# Fitting a minibinder to a diatom glutathione peroxidase

This site poses a problem of mixed chemistry. Aromatic side chains that could be buried sit among carboxylates, amides and exposed backbone groups, so a binder has to cover the rings without leaving their polar neighbours stripped of water and unpaired. The target is a glutathione peroxidase from Bacillariophyta, the diatoms, and the binder has 74 residues.

Target sequence: MIGTAIMLSLTLFGTSFMTATADNGLVDTHEGCSHWAEQGECDNNPGYMRANCQASCAKYDKDVLATAAEMANIHSFYDLKADDIDGNVVDFSNLWGKAVIVVNVASHCGYTESHYRSLVQLHKEVAGTEKVEIMAFPCNQFGAQEPEECPIIKAFAKRKGVEFTMMDKIDVNGATAHPVYKFLKSQAGPPAIGWNFATYFVISPDGHVQSFSGVEPLELKDLVLEMVDQEL

Starting binder: NREEALKNLSKSQRFRLDSLFVQYLAGRGLSPDDIDGDDPDDLALIEQFVDDQVASGMLQPNLRDDAIEYLRDR

Every structure and outcome here comes from computation, and none has been measured.

The starting binder touches two patches. Its second helix lies across the target's Gly110, Tyr111 and Trp195, while a later loop and the start of its fourth helix meet the target's Trp36, Asn45 and Tyr48. The target's Glu41 contacts both segments. Each design is made from the running best and compared with it, and mutations always refer to the binder.

## Design 1: R16K + Q23N + Q60P

R16K + Q23N + Q60P probably leaves the binder holding the target about as tightly as before. Binder Lys16 stays against the target's Trp195 but lacks arginine's salt bridge to Glu41. The shorter Asn23 keeps a hydrogen bond to the target's His108 backbone and trades Gln145 for the Gly110 backbone, while Pro60 loses the target's Asn45 and Met49. Gains and losses may cancel, and the starting design remains the running best.

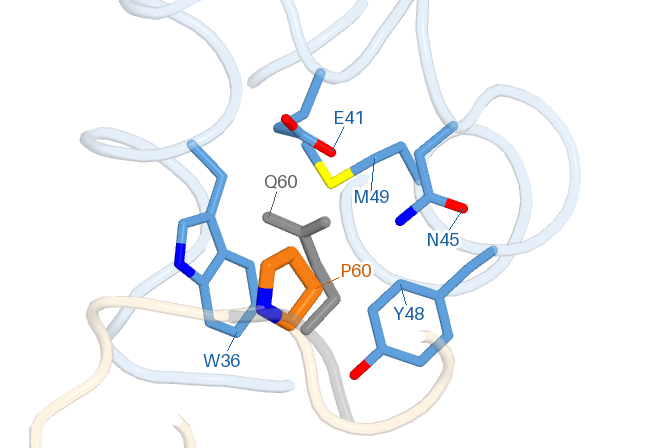
Q60P beside the target's Trp36, Glu41, Asn45, Tyr48 and Met49, with the old side chain gray, the new one orange and target residues blue. In every panel, a dashed line is a polar contact in that particular model; the text goes by what most predictions agree on, which may be fewer bonds.

## Design 2: K11Y + S12D + R16E + L63M

Predicted binding under K11Y + S12D + R16E + L63M is severely impaired, and no reliable pose emerges. Binder Arg16 paired with the target's Glu41, so glutamate here would put like charges together, with Asp12 adding another nearby. Repulsion is a reasonable guess, though the four mutations cannot be separated.

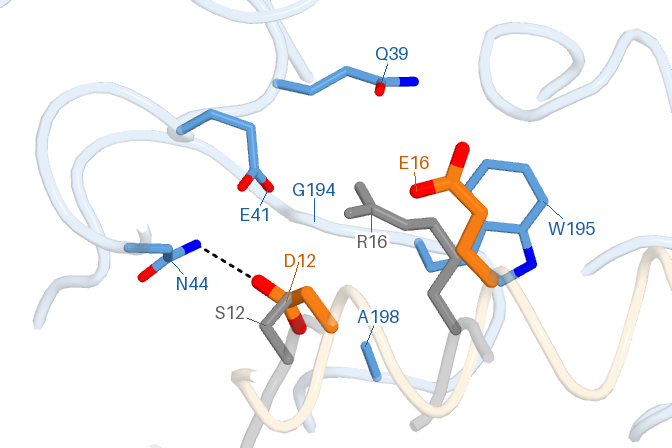
R16E and S12D, with the target's Glu41, Asn44, Gly194 and Trp195.

## Design 3: Q60P

The modelled interaction between the target and the Q60P variant suffers. Binder Pro60 still lies against the target's Trp36, Glu41 and Tyr48, but loses glutamine's hydrogen bond to Asn45 and its contact with Met49. Proline also restricts the backbone, which may not suit this loop. Since it costs something alone, one or both of its companions in design 1 presumably compensated.

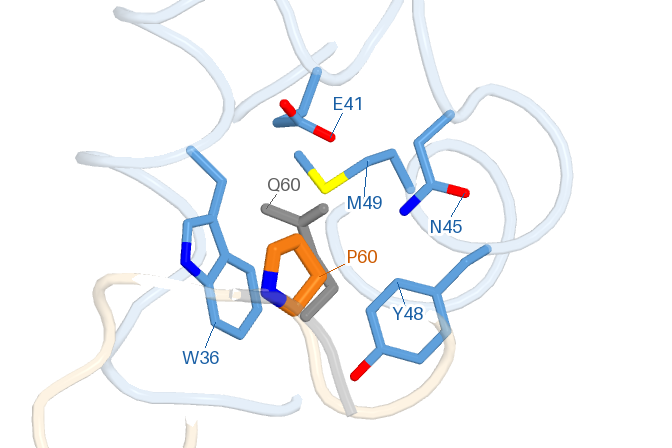
Q60P among the target's Trp36, Glu41, Asn45, Tyr48 and Met49.

## Design 4: S10H + Q13L + R16Y + N62S

For S10H + Q13L + R16Y + N62S, the computed verdict is strongly detrimental, with no dependable placement on the target. Binder Gln13 and Arg16 both made polar contacts with the target's Glu41, and leucine and tyrosine could leave that carboxylate poorly compensated. Ser62 may also be too short to replace asparagine's hydrogen bond to the target's Asn45.

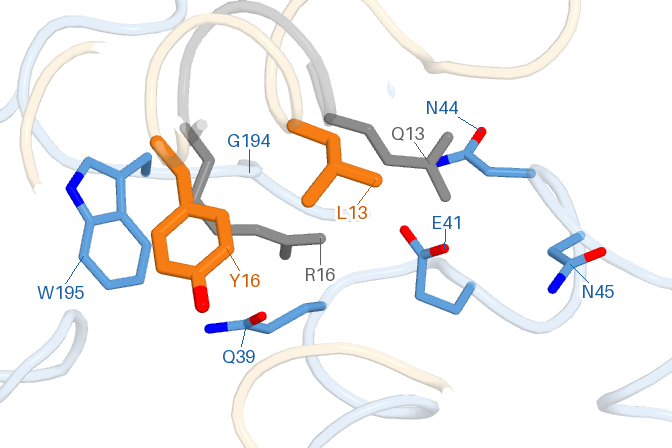
R16Y and Q13L near the target's Gln39, Glu41 and Trp195.

## Design 5: Q23Y + L59H + P61D

With Q23Y + L59H + P61D, the binder is predicted to grip far worse, and its position becomes uncertain. Binder Gln23 hydrogen-bonded to the target's His108 backbone and Gln145, an arrangement a bulky ring is unlikely to reproduce. Asp61 also puts a charge where proline rested on the target's Tyr48. Either could matter, as could His59.

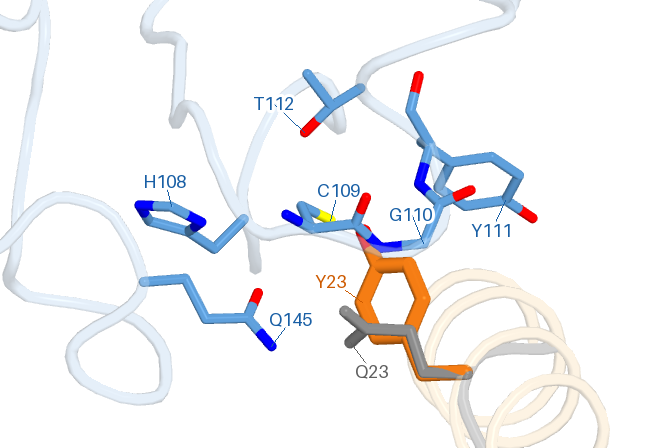
Q23Y, laid onto the earlier design's pose, beside the target's His108, Cys109, Gly110 and Gln145.

## Design 6: S10D + F15M + Q60E

S10D + F15M + Q60E probably leaves the binder attached much less tightly, and no convincing complex forms. Binder Phe15 sat among the target's Tyr111, Trp195, Phe197, Ala198 and Gly214, where flexible methionine may substitute poorly for a flat ring. Glu60 would also bring negative charge next to the target's Glu41. Neither explanation is tested alone.

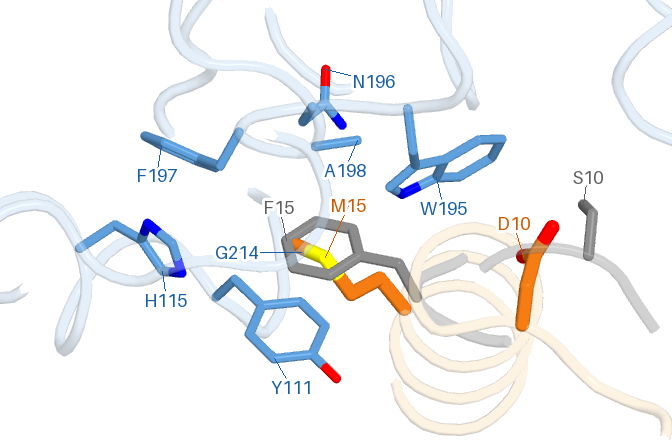
F15M and S10D, with the target's Tyr111, Trp195, Phe197 and Ala198.

## Design 7: F15H + S19A + V22I + Q60V

Under F15H + S19A + V22I + Q60V, predicted binding improves. Binder His15 keeps most of phenylalanine's packing and adds hydrogen bonds to the target backbone at Asn196 and Ala198. Ala19 gives up serine's bonds to the target's Gly110 and Trp195 but stays against Tyr111, and the larger Ile22 now covers Gly110 and Tyr111. Val60 lies against the target's Trp36, Glu41 and Tyr48.

Valine drops the same Asn45 bond that proline did, so that bond appears dispensable in this combination. The histidine is an attractive explanation for the gain, but the credit belongs to the set. All four mutations pass into the new running best.

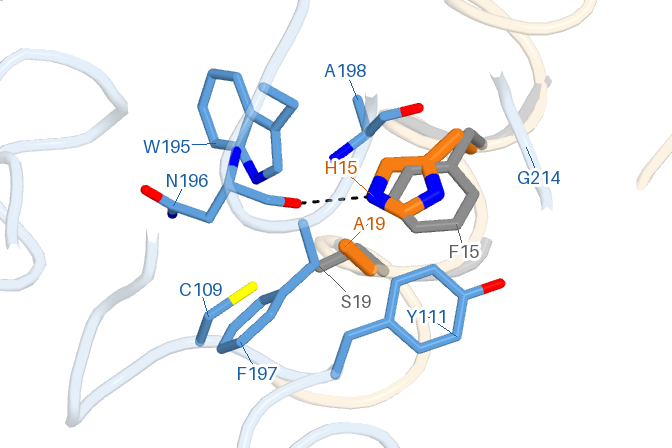
F15H and S19A against the target's Tyr111, Trp195, Asn196, Phe197 and Ala198.

## Design 8: S12A + A19E + L63I

The predicted interaction with the S12A + A19E + L63I variant suffers badly. Binder Glu19 actually makes more contacts than alanine, hydrogen-bonding to the target's Gly110 backbone, Gln145 and Trp195. Burying a carboxylate without a positive partner, however, may cost more than those bonds repay. Meanwhile binder Asp18 loses the target's Tyr111, Ile63 only grazes Asn45, and Ala12 stays marginal.

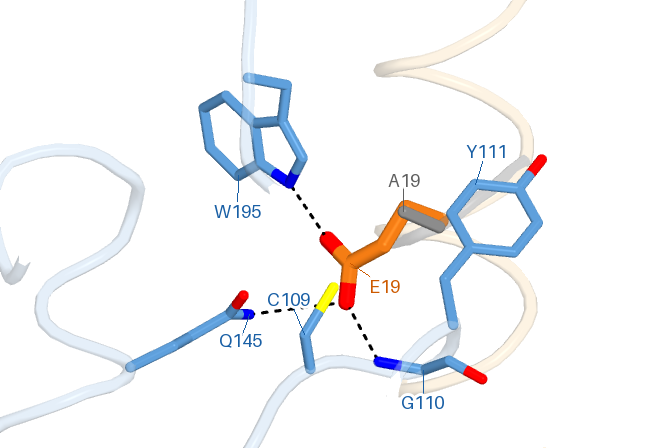
A19E among the target's Cys109, Gly110, Tyr111, Gln145 and Trp195.

## Design 9: L20K + Q23R + P61L

The computed verdict on L20K + Q23R + P61L is heavily unfavorable, and the binder finds no trustworthy pose. Lys20 brings charge to where leucine covered the target's Trp195, and Arg23 may be too long for glutamine's bonds to the target's His108 and Gln145. Leu61 replaces a rigid proline that touched the target's Trp36. Their shares of the damage are unknown.

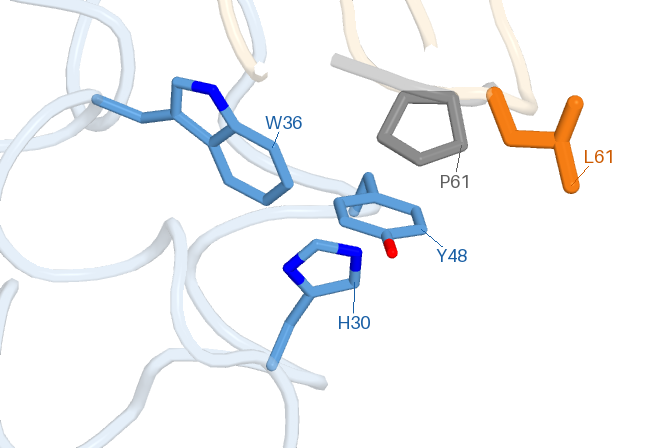
P61L, laid onto the earlier design's pose, near the target's His30, Trp36 and Tyr48.

## Design 10: A19Q + I22V + L59A

With A19Q + I22V + L59A, the binder is expected to hold much more weakly, and its pose is unresolved. Gln19 is neutral but nearly the size of glutamate, which suggests that space beside the target's Tyr111 may be limiting. Val22 also trims the side chain covering the target's Gly110 and Tyr111. Binder Leu59 hardly reached the target, so any effect there may concern the binder's own fold.

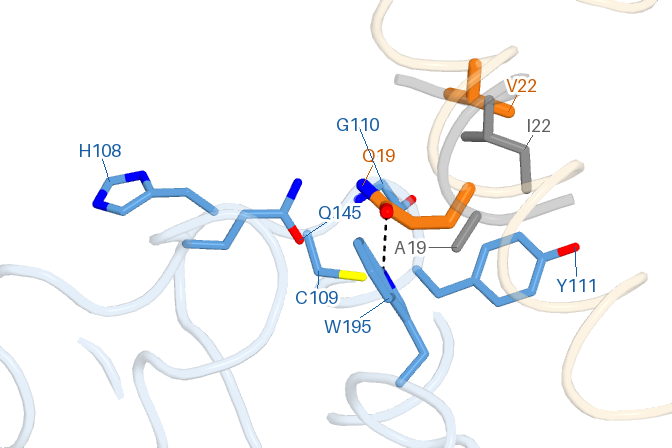
A19Q and I22V beside the target's Gly110, Tyr111 and Trp195.

## Design 11: Q13R + H15R + R16Y + N62D

Q13R + H15R + R16Y + N62D probably weakens binding greatly, leaving no credible pose. Arg15 would push a long, charged side chain into the aromatic pocket that histidine occupied. The other mutations alter the binder's polar links to the target's Glu41 and Asn45. Tyr16 has now appeared in two large losses, though always with other changes.

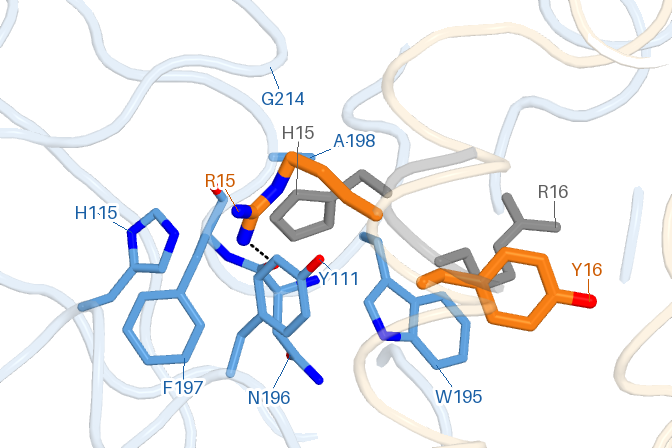
H15R and R16Y, with the target's Tyr111, Trp195, Asn196, Phe197 and Ala198.

## Design 12: R16K

Modelled binding is improved by R16K. Binder Arg16 formed a salt bridge with the target's Glu41 and a hydrogen bond to the Gly194 backbone. Lysine gives up both, hydrogen-bonds to the target's Gln39 and still rests on Trp195. The contacts alone do not explain the gain, though a slimmer cation may fit better beside the tryptophan. The salt bridge is evidently not required, and Lys16 joins the running best.

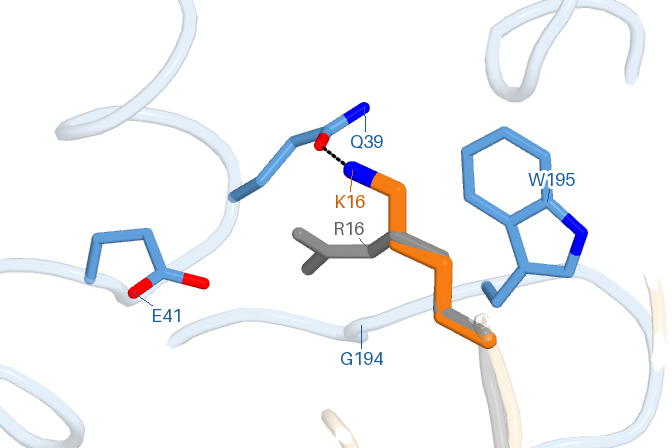
R16K with the target's Gln39, Glu41, Gly194 and Trp195.

## Design 13: H15K + K16R + A19Q

The computed interaction between the target and the H15K + K16R + A19Q variant deteriorates sharply, with no well-defined pose. Restoring binder Arg16 undoes the last gain, but arginine supported a complex before, so the other mutations are likelier causes. Lys15 removes the ring bonded to the target's Asn196 and Ala198 backbone, and Gln19 again adds bulk beside the target's Tyr111.

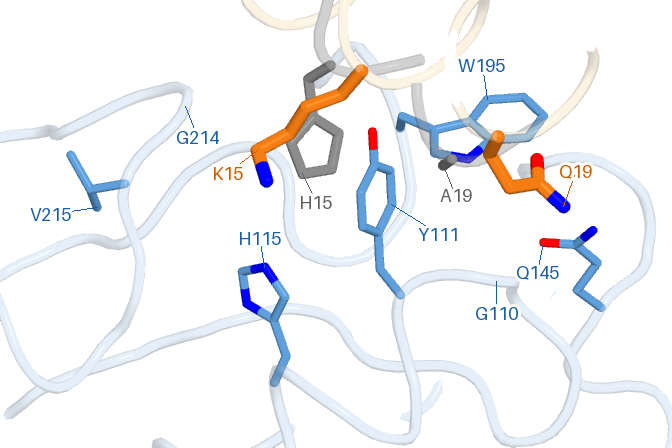
H15K and A19Q near the target's Gly110, Tyr111, Gln145 and Trp195.

## Design 14: H15L

For H15L, the predicted verdict is detrimental. Binder Leu15 touches the target's Tyr111, Trp195, Phe197 and Ala198 just as histidine did, and reaches Gly214 too, but it cannot hydrogen-bond to the Asn196 and Ala198 backbone. This single change suggests that the pocket rewards more than hydrophobic filling: histidine's polar atoms, and perhaps its flat shape, count.

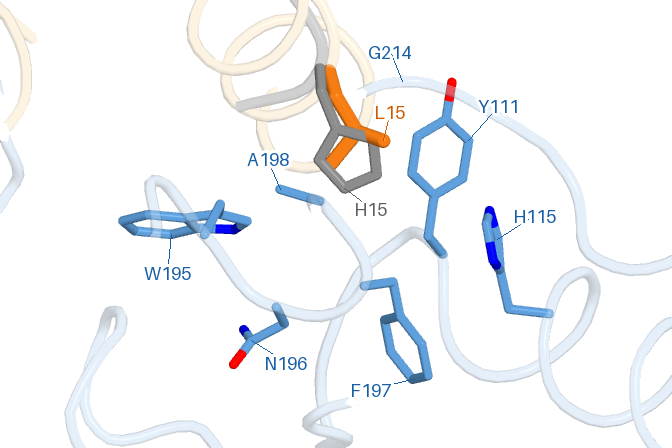
H15L among the target's Tyr111, Trp195, Asn196, Phe197, Ala198 and Gly214.

## Design 15: S12T + G57E + L63M

With S12T + G57E + L63M, the binder is predicted to grip the target better. Binder Gly57 offered only a backbone hydrogen bond to the target's Trp36. Glu57 keeps it, adds another to His35, and uses its side chain to lie along Glu31, Gly32 and Trp36 and bond to the Gly32 backbone. Thr12 settles against the target's Gly194, while Met63 only brushes Glu41 and Asn45. The wider footprint at position 57 is a plausible source of the gain, though it is not isolated. All three mutations enter the running best.

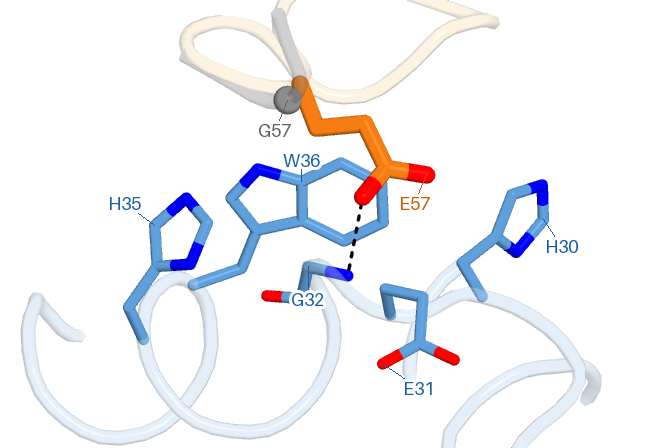
G57E beside the target's Glu31, Gly32, His35 and Trp36.

## Design 16: E57Q

E57Q probably leaves the binder bound about as tightly. Binder Gln57 loses the bonds to the target's Gly32 and His35, gains one to Glu31 and keeps its hold on Trp36. Binder Gln13 also picks up the target's Asn44 backbone. Negative charge therefore seems unnecessary at position 57, and the running best keeps Glu57.

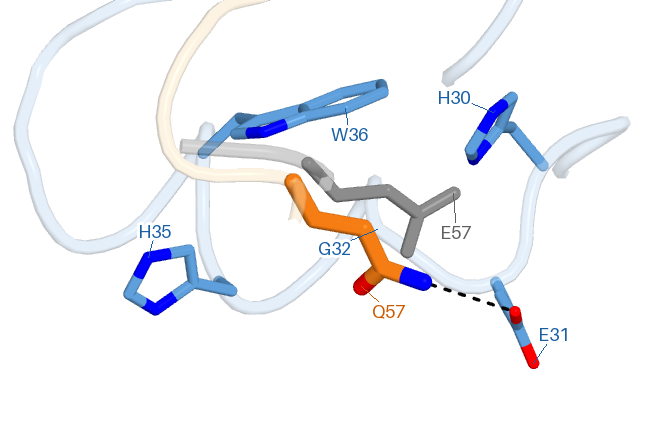
E57Q with the target's Glu31, Gly32, His35 and Trp36.

## Design 17: K16L + A19L + E57K

Expected binding under K16L + A19L + E57K is drastically impaired, and the binder cannot be placed reliably. Leu16 cannot make lysine's hydrogen bond to the target's Gln39, and Leu19 may crowd the target's Tyr111. Lys57 reverses the charge beside the target's Glu31 and His35, but with these companions its own effect is unreadable.

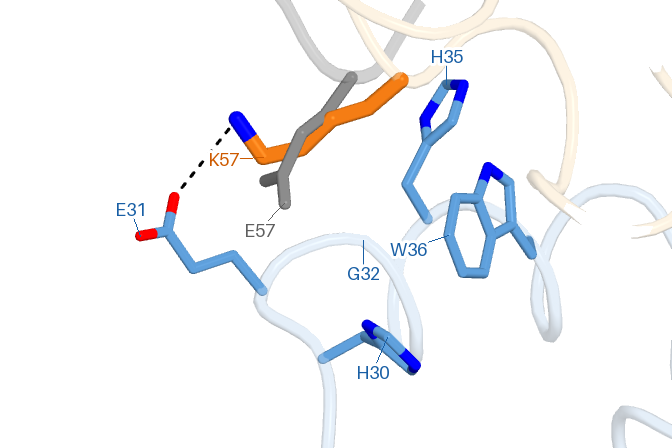
E57K near the target's Glu31, Gly32, His35 and Trp36.

## What this target wants from a binder

The best design overall is design 15, which carries S12T + F15H + R16K + S19A + V22I + G57E + Q60V + L63M. It is predicted to bind far better than the start, with a confidently modelled interface.

Final binder: NREEALKNLSKTQRHKLDALFIQYLAGRGLSPDDIDGDDPDDLALIEQFVDDQVASEMLVPNMRDDAIEYLRDR

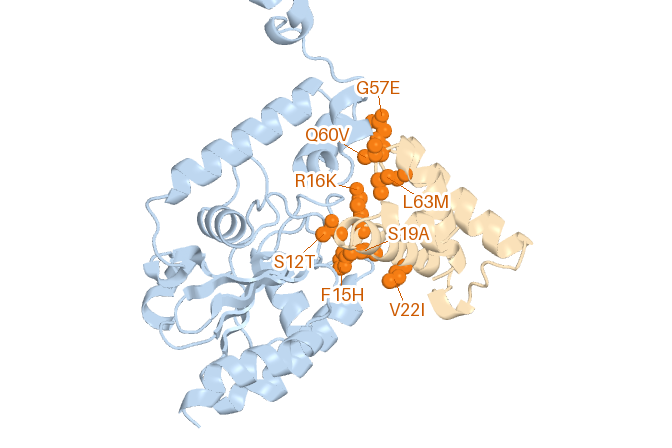
The final complex, with the target pale blue, the binder pale orange and side chains that differ from the start as orange spheres.

On the binder's second helix, the predictions favor histidine at position 15, where it both packs among the target's Tyr111, Trp195 and Phe197 and bonds to the backbone. At position 16 they favor lysine over arginine, lying on the target's Trp195 and reaching Gln39. Single mutations support both choices. Less directly, they favor a small residue at 19, hydrophobic Leu20 and Ile22 over the target's Trp195 and Tyr111, and amides at 13 and 23 to meet the target's Glu41 and His108 backbone.

At the other patch, they favor glutamate or glutamine at binder position 57 alongside the target's Trp36. The best design covers the target's Trp36 and Tyr48 with compact Val60 and Pro61, and its Asn62 bonds to the target's Asn45.

The predictions argue directly against leucine at 15 and proline at 60. On the weaker evidence of combined mutations, they also discourage long cations at 15, acidic or uncharged bulky residues at 16, and large side chains at 19 and 23. Extra contacts alone are a poor guide here, and the modelled interface does best when compact side chains cover the rings and polar groups find suitable partners.